The target is a DUF3006 domain-containing protein from Bacillales, possibly a single domain of it, and the binder is a nanobody.

Target sequence: MDDSTSKNSCAIQRVGKIIKLEDQTVIMLINGKQIEVPLTKIAGEIVPGDLVVWSGKSWSRKSDIV

Starting nanobody: DVQLVESGGGLVQAGGSLRLSCAASGFTSSRGMMYWGRQAPGKGREWVSGISWSGSRIAYASSVKGRFTISRDNAKNTLYLQMNNLKPEDTALYYCAKQKSELGLTLYWGQGTQVTVSS

This is the structural model for those sequences.
């Protein structure tokens, strides 16, 4: 809630990069930090290297949004 | 009844080649990614390569890029992995996977085919 400079773009600021796919998770890089994200939270066709955006319920490839 | 069956594994000397196949049945040309993964002894499963339904999106793990080539034949519902210049560290049980649901990237995994690369 401290990001008042781009409030219309808060959702687009949640950009992750797919690093690799594991058995039940993906490893995603967000702001230089790696996190594990469940596969059930990933929508659409993705490969490592893709940029994904959080929509409020899932991560999907950035080009699929726009 | 959904089934993924891998084949083409075996014992090969370092520098050799193998071609893996994964036959999908119970899916009727369903959309979604297909992947190859592998599991070496004492390690977790790791991603190797992936290919989109159309074939327009292909990616490889850095450890195999330039040596492995993924392809798919949608008419046969079959996924392939051509493995060249094999190394002992490529020794693993190789699994294929197919996207189970449009709602997320939940995968159905096959039972695997063993690849053993001797030095």
């Amino acid at each position: 809630m401290d990001d008042s400079t781009s409030k219309n773009s808060c959702a687009i600021q949640r950009v992750g990069k797919i690093i690799k796919l594991e058995d039940q998770t993906v490893i995603m890089l967000i702001n230089g930090k790696q996190i594990e994200v469940p596969l059930t939270k990933i929508a659409g066709e993705i490969v490592p290297g893709d940029l994904v955006v959080w929509s409020g319920k899932s991560w999907s490839r950035k080009s699929d949004i726009v | 009844d959904v089934q993924l069956v891998e084949s083409g594994g075996g014992l090969v000397q370092a520098g050799g080649s193998l071609r893996l196949s994964c036959a999908a049945s119970g899916f009727t040309s369903s959309r979604g990614m297909m992947y190859w993964g592998r599991q070496a002894p004492g390690k977790g499963r790791e991603w190797v390569s992936g290919i989109s339904w159309s074939g327009s999106r292909i990616a490889y793990a850095s450890s195999v890029k330039g040596r492995f080539t993924i392809s798919r034949d949608n008419a046969k519902n079959t996924l392939y992995l051509q493995m060249n210049n094999l190394k002992p560290e490529d020794t693993a049980l190789y699994y294929c996977a197919k996207q189970k649901s449009e709602l997320g990237l939940t995968l159905y995994w096959g039972q695997g085919t063993q690849v053993t690369v001797s030095s």

The site takes in target residues Ile19 to Gln24, most of the stretch from Leu39 to Asp50, and Arg61. It is largely loops, mixing hydrophobic and acidic side chains. Numbering is sequential along each chain and follows no antibody scheme.

All structures and binding effects below are model predictions, and experiments might show something different. Each round alters the working design, the best one so far.

## Round 1: S52Y and T106M

Q: The starting nanobody has no reliable placement on the target, so its contacts are unknown. What do S52Y in CDR2 and T106M in CDR3 do?

A: Predicted affinity is lower, and the start remains the working design. The variant cannot be placed either, so no contact explains the loss.

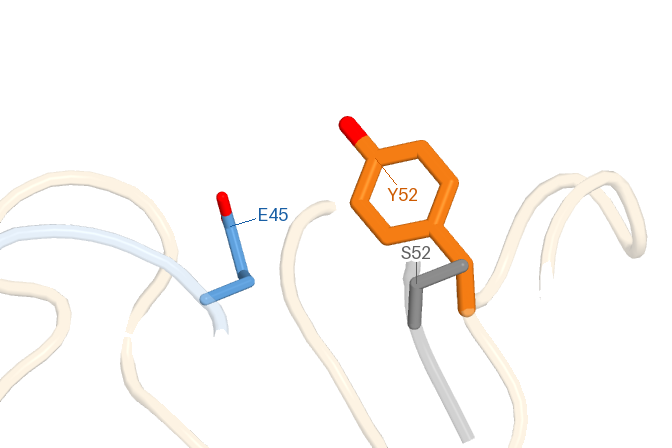
S52Y near target Glu45, with the old side chain gray, the new one orange and target residues blue. Here and below, any dashes link polar atoms that lie close in one sampled model; the description keeps to bonds found in a majority of the models.

## Round 2: M33L and S52R

Q: M33L puts a branched side chain in CDR1, and S52R adds positive charge to CDR2. Neither original residue has known partners. How does the pair fare?

A: It lowers predicted affinity and is dropped. Although the site is acidic, no dependable pose emerges with the extra arginine.

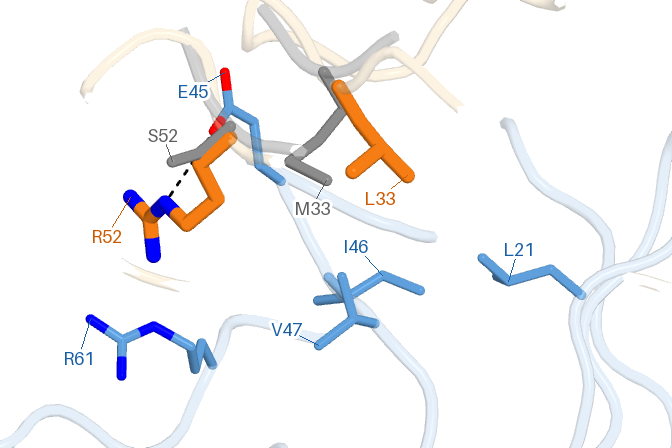
M33L and S52R with target Leu21, Glu45, Ile46, Val47 and Arg61.

## Round 3: M33Y and G104Y

Q: What if tyrosines enter CDR1 and CDR3 of the unplaced nanobody, through M33Y and G104Y?

A: Predicted affinity is lower, so the pair is set aside. The pose stays uncertain, and the effects of the two rings cannot be separated.

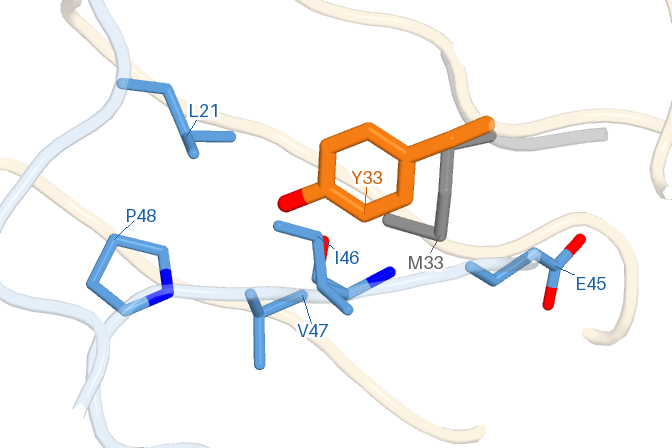
M33Y with target Leu21 and Glu45 to Pro48.

## Round 4: G32Y and R57N

Q: G32Y replaces a flexible CDR1 glycine, and R57N removes a CDR2 charge, both without established contacts. What follows?

A: The result is lower predicted affinity, and neither is kept. Lost flexibility or lost charge could matter, but there is no trustworthy pose to consult.

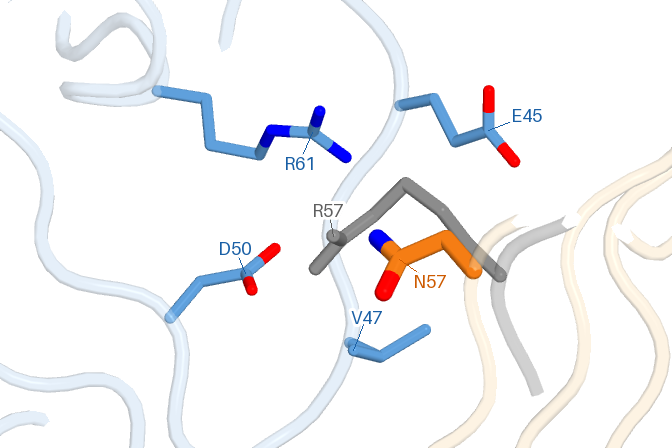
R57N with target Glu45, Val47, Asp50 and Arg61.

## Round 5: L105A

Q: L105A trims a CDR3 leucine, whose partners are unknown, to a methyl side chain. What is the effect?

A: Predicted affinity is about the same, and the working design stands. The model now places Ala105 in faint contact with target Leu39 and Ile42, without a clear benefit.

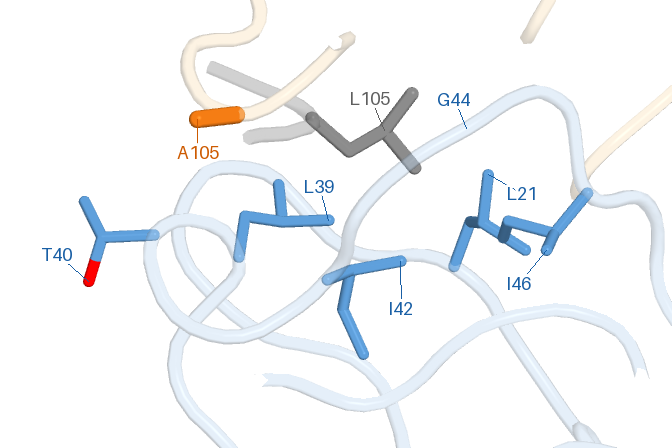
L105A with target Leu21, Leu39, Thr40, Ile42, Gly44 and Ile46.

## Round 6: R57Q

Q: The binder's Arg57 has no assigned contacts. How does R57Q, which leaves this CDR2 position polar but neutral, compare?

A: Predicted affinity is lower, so arginine stays. No clear pose appears, but this single replacement suggests that arginine's charge or reach is useful.

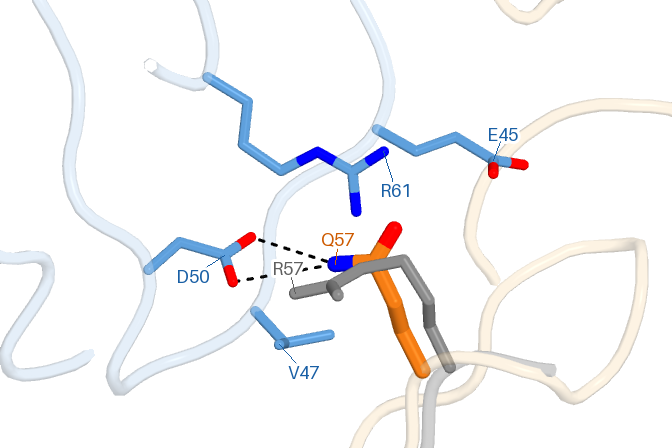
R57Q with target Glu45, Val47, Asp50 and Arg61.

## Round 7: Y35Q and R57E

Q: In the same unplaced nanobody, Y35Q removes a CDR1 ring and R57E reverses the CDR2 charge. What happens?

A: This variant has lower predicted affinity and is discarded. Its placement is unreliable. Repulsion from the acidic site is plausible, though the missing tyrosine may also contribute.

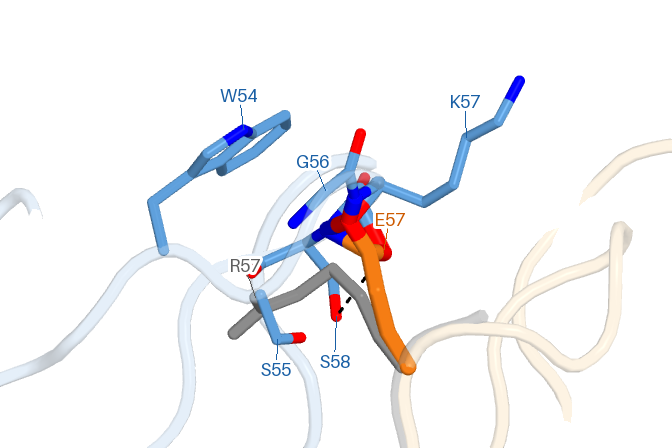
R57E with target Trp54 to Ser58, the old binder overlaid on the new pose.

## Round 8: M33R and L103M

Q: M33R adds charge to CDR1, and L103M removes a side-chain branch in CDR3. With no prior contacts to go on, what should one expect?

A: Predicted affinity comes out lower, and both are dropped. The binding geometry remains unresolved, leaving the cause unknown.

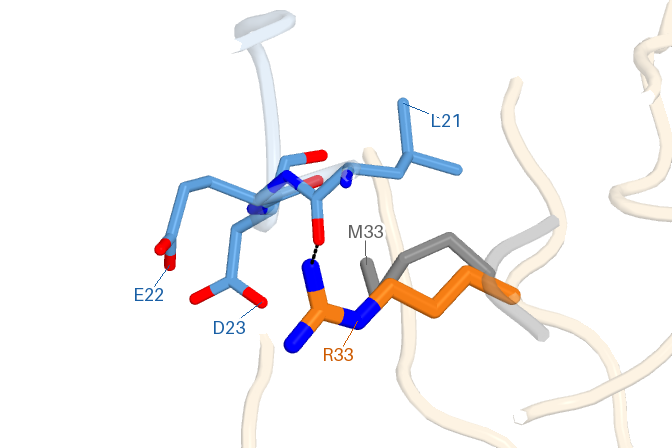
M33R with target Leu21, Glu22 and Asp23, the old binder overlaid on the new pose.

## Round 9: G104Y and L105A

Q: G104Y and L105A enlarge one CDR3 residue and shrink its neighbor, neither with known partners in the working design. How does the combination fare?

A: Predicted affinity is higher, and this becomes the working design. Ala105 rests against target Leu39 and Ile42, with a backbone-to-backbone hydrogen bond to Ile42. Tyr104 only grazes target Leu39, Thr40, Ile42 and Ala43. Since L105A alone is neutral, tyrosine appears to help in this pairing, perhaps by restraining a loop that glycine leaves flexible.

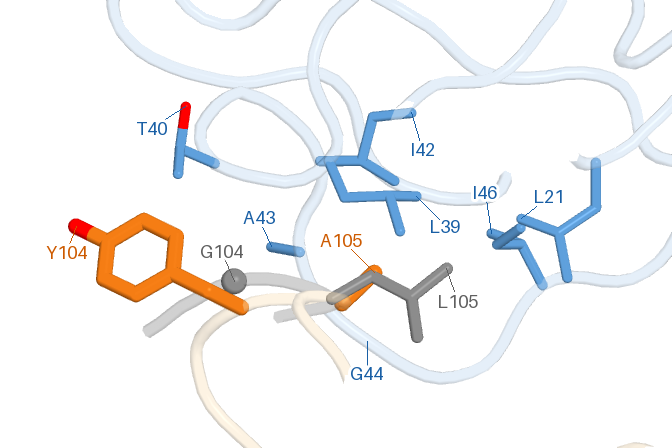
G104Y and L105A with target residues including Leu39, Thr40, Ile42 and Ala43.

## Round 10: M33A

Q: Met33 in CDR1 lies against target Glu45, Ile46 and Val47, and its backbone hydrogen-bonds to Glu45. What does shortening it with M33A do?

A: Predicted affinity is much higher, and the replacement is carried forward. Ala33 keeps the bond and packing with Glu45 alone. The binder's Arg57 gains a salt bridge to that glutamate, and its Gln99 packs there too. Binder Ala59 shifts from target Val47 to Pro48, while Ala105 loses its bond to target Ile42. Removing bulk probably lets the nanobody settle better against this loop, consistent with the losses for pairs containing leucine, tyrosine or arginine here.

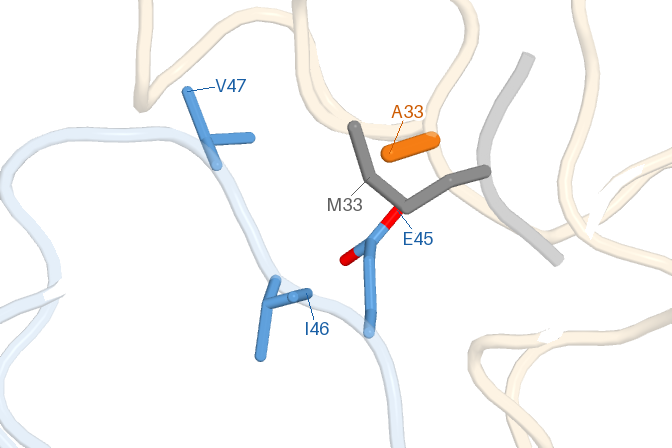
M33A with target Glu45, Ile46 and Val47.

## Round 11: S101R

Q: Ser101 in CDR3 makes no lasting contact with the target. What comes of the longer, charged side chain of S101R?

A: Predicted affinity is lower, so serine stays. Arg101 finds no stable partner either, and binder Glu102 loses its backbone-to-backbone bond with target Glu45. In this setting, arginine seems to disturb the loop without compensation.

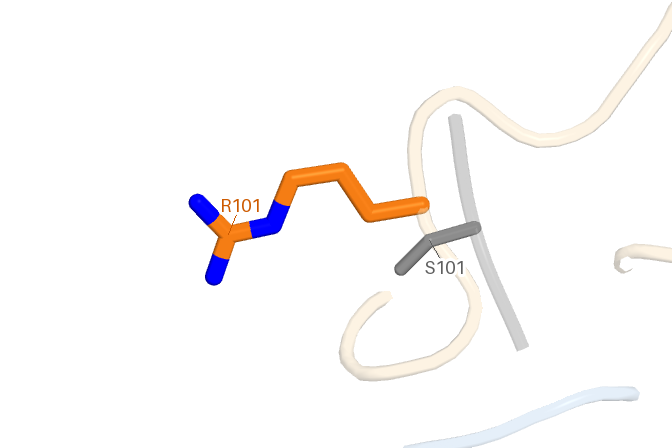
S101R, with no target residue close enough to be drawn.

## Round 12: Q99I and S101R

Q: In CDR3, Gln99 hydrogen-bonds to the backbone of target Gly44 and leans on Glu45, while Ser101 has no steady partner. What do Q99I and S101R do together?

A: They give higher predicted affinity, and both join the working design. Ile99 meets the hydrophobic target residues Leu21 and Leu39, and Arg101 hydrogen-bonds to the target backbone at Ile42 and Gly44. Binder Ala105 gains packing and a backbone bond with target Thr40, and Leu107 reaches target Glu22. Ala33's packing and Glu102's bond with target Glu45 are lost, as is Trp47's contact with target Leu21.

Since S101R alone is unfavorable, isoleucine may seat the loop where arginine can reach backbone carbonyls. Q99I is not tested alone.

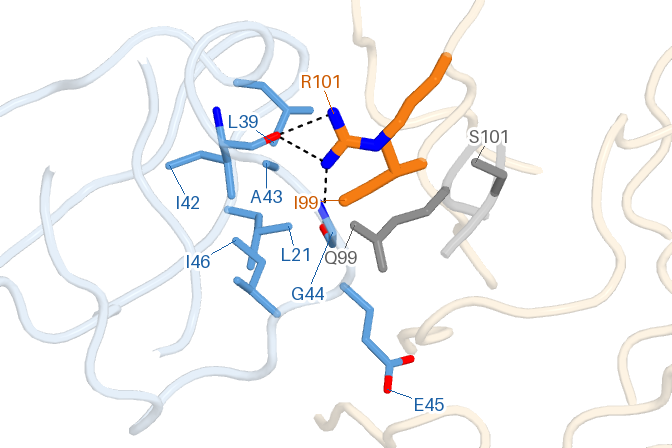
Q99I and S101R with target Leu21, Leu39 and Ile42 to Ile46.

## Round 13: A59Y and I99M

Q: Ala59 in CDR2 touches target Pro48, and Ile99 in CDR3 spans target Leu21 and Leu39. How do A59Y and I99M compare?

A: Predicted affinity is much lower, and neither is kept. Tyr59 still meets Pro48, but Met99 retains only Leu39. Framework Trp47 moves from target Pro48 to Leu21, and Ala105 loses its bond to target Thr40. Either tyrosine's bulk or the loss of isoleucine's branched shape could be shifting the interface.

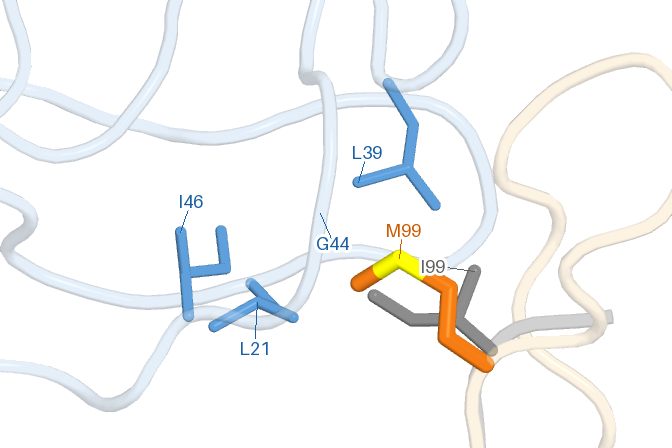
I99M with target Leu21, Leu39, Gly44 and Ile46.

## Round 14: R101I

Q: Arg101 in CDR3 bonds to the backbone of target Ile42 and Gly44. What happens with the hydrophobic replacement R101I?

A: Arginine stays, because predicted affinity is lower. Ile101 sits against Gly44, but its side chain cannot donate hydrogen bonds. Binder Ile99 leaves target Leu21 and Leu39 for Glu45, and Ala105's bond to target Thr40 disappears. New packing by binder Ala33 and Tyr104 does not compensate, suggesting that arginine helps hold CDR3 in position once Ile99 is present.

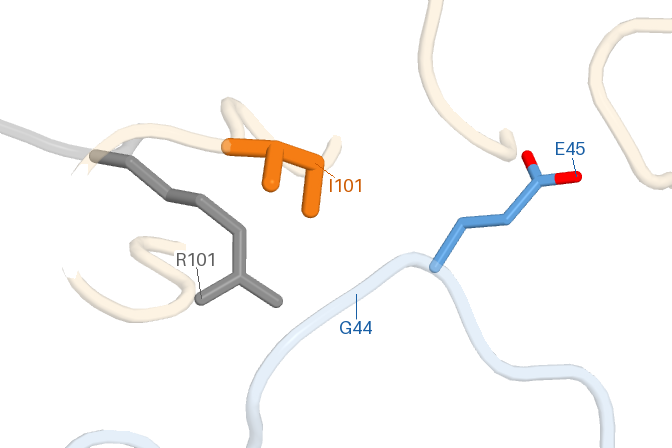
R101I with target Gly44 and Glu45, the old binder overlaid on the new pose.

## Round 15: G32Q and T106F

Q: Gly32 in CDR1 brushes target Glu45, and Thr106 in CDR3 skims target Asp23, Gln24 and Leu39. What does enlarging them with G32Q and T106F do?

A: Predicted affinity hardly moves, and the working design stands. Both contacts remain slight, suggesting peripheral positions with room to spare. Binder Ala33 regains packing with target Glu45, while Ile99 and Ala105 lose theirs with target Leu39 and Thr40, respectively.

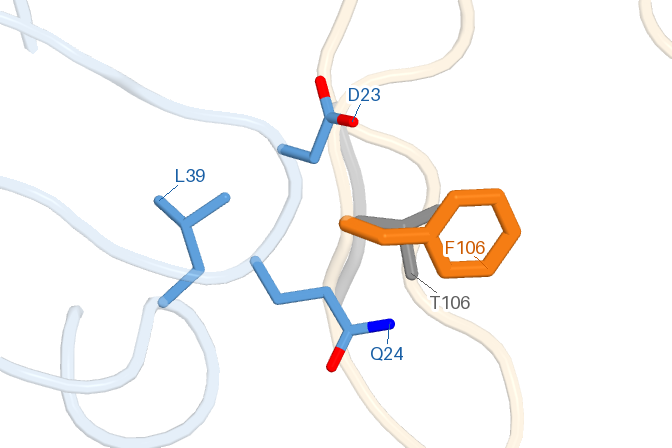
T106F with target Asp23, Gln24 and Leu39.

## Round 16: G50W and R101L

Q: Gly50 in CDR2 just reaches target Val47, and Arg101 in CDR3 bonds to the target backbone at Ile42 and Gly44. What follows from G50W and R101L?

A: Far lower predicted affinity rules the pair out. The model can no longer place the nanobody reliably. Leucine cannot make arginine's side-chain bonds, and tryptophan may crowd the interface, but their shares of the loss are unknown.

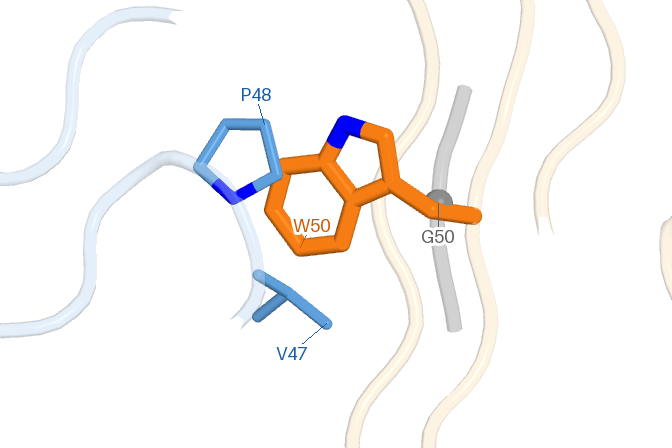
G50W with target Val47 and Pro48.

## Round 17: I51T and S52T

Q: In CDR2, Ile51 lightly touches target Val47, and Ser52 grazes target Glu45 and Val47. How do I51T and S52T fare?

A: Predicted affinity is essentially unchanged, so neither is adopted. Thr51 stays marginal, Thr52 and Ala33 pack against target Glu45, and Tyr35 meets target Val47. Binder Arg57 trades its salt bridge with Glu45 for a bond to that residue's backbone, and Trp47 leaves target Lys20. Gains and losses may cancel.

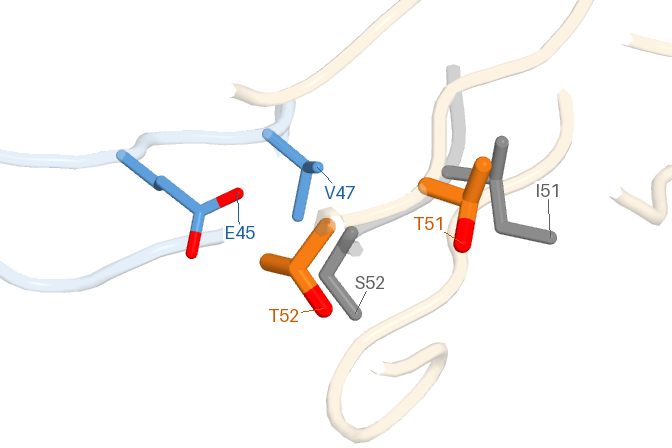
I51T and S52T with target Glu45 and Val47.

## Round 18: G32Q and W53H

Q: Target Glu45 has a faint contact with Gly32 in CDR1 and a hydrogen bond to the backbone of Trp53 in CDR2. What do G32Q and W53H change?

A: They leave predicted affinity about level and are not kept. Gln32 remains peripheral, while His53 retains the backbone bond and adds packing and a side-chain bond to Glu45. Ala33 and Tyr104 gain packing with target Glu45 and Gln24, respectively, and Arg57 loses packing with target Asp50. The new hydrogen bond may do little more than replace one to water.

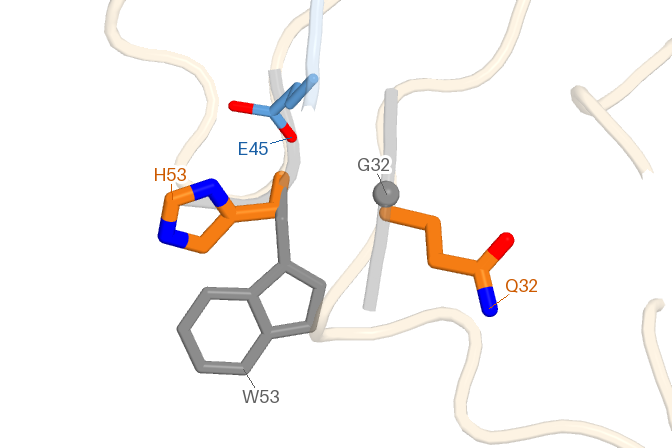
W53H and G32Q with target Glu45.

## The resulting design

The best design is that of round 12, carrying M33A, Q99I, S101R, G104Y and L105A. Its predicted affinity is much higher than the start's, and its interface is modelled with moderate confidence.

Final nanobody: DVQLVESGGGLVQAGGSLRLSCAASGFTSSRGAMYWGRQAPGKGREWVSGISWSGSRIAYASSVKGRFTISRDNAKNTLYLQMNNLKPEDTALYYCAKIKRELYATLYWGQGTQVTVSS

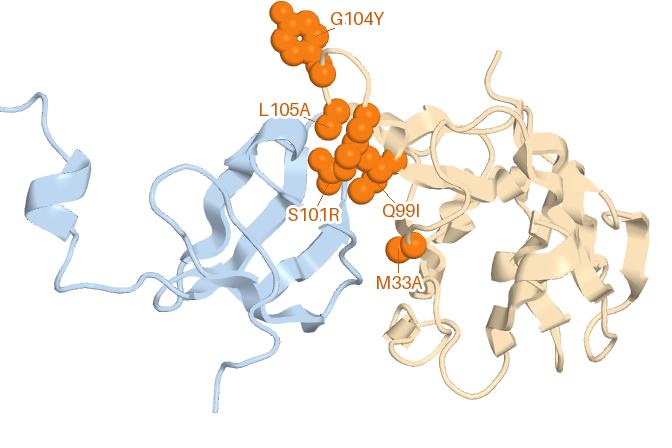
The final complex, with the target pale blue, the binder pale orange and side chains that differ from the start as orange spheres.

The predictions favor a binder that surrounds target Glu45. Binder positions 33 and 53 bond to it through their backbones, with a small alanine preferred at 33. Binder Arg57 forms salt bridges with target Glu45 and Asp50, despite the nearby positive charge of target Arg61.

In CDR3, they favor branched, hydrophobic Ile99 against target Leu21 and Leu39, paired with Arg101 donating hydrogen bonds to the target backbone. Tyr104 is favored alongside a small Ala105, which lies against target Leu39 and Thr40.

Unchanged residues complete the modelled interface: aromatic Tyr35 at target Leu21 and Ile46, Trp47 at target Lys20 and Pro48, Ala59 at target Pro48, Leu107 along target Leu21 to Asp23, and Trp109 bonding to target Asp23.

The predictions argue against bulk at binder position 33, removing the positive charge at 57, and separating Arg101 from Ile99. Large rings at 50 or 59 and methionine at 99 are also suspect, though each is seen only in a paired replacement.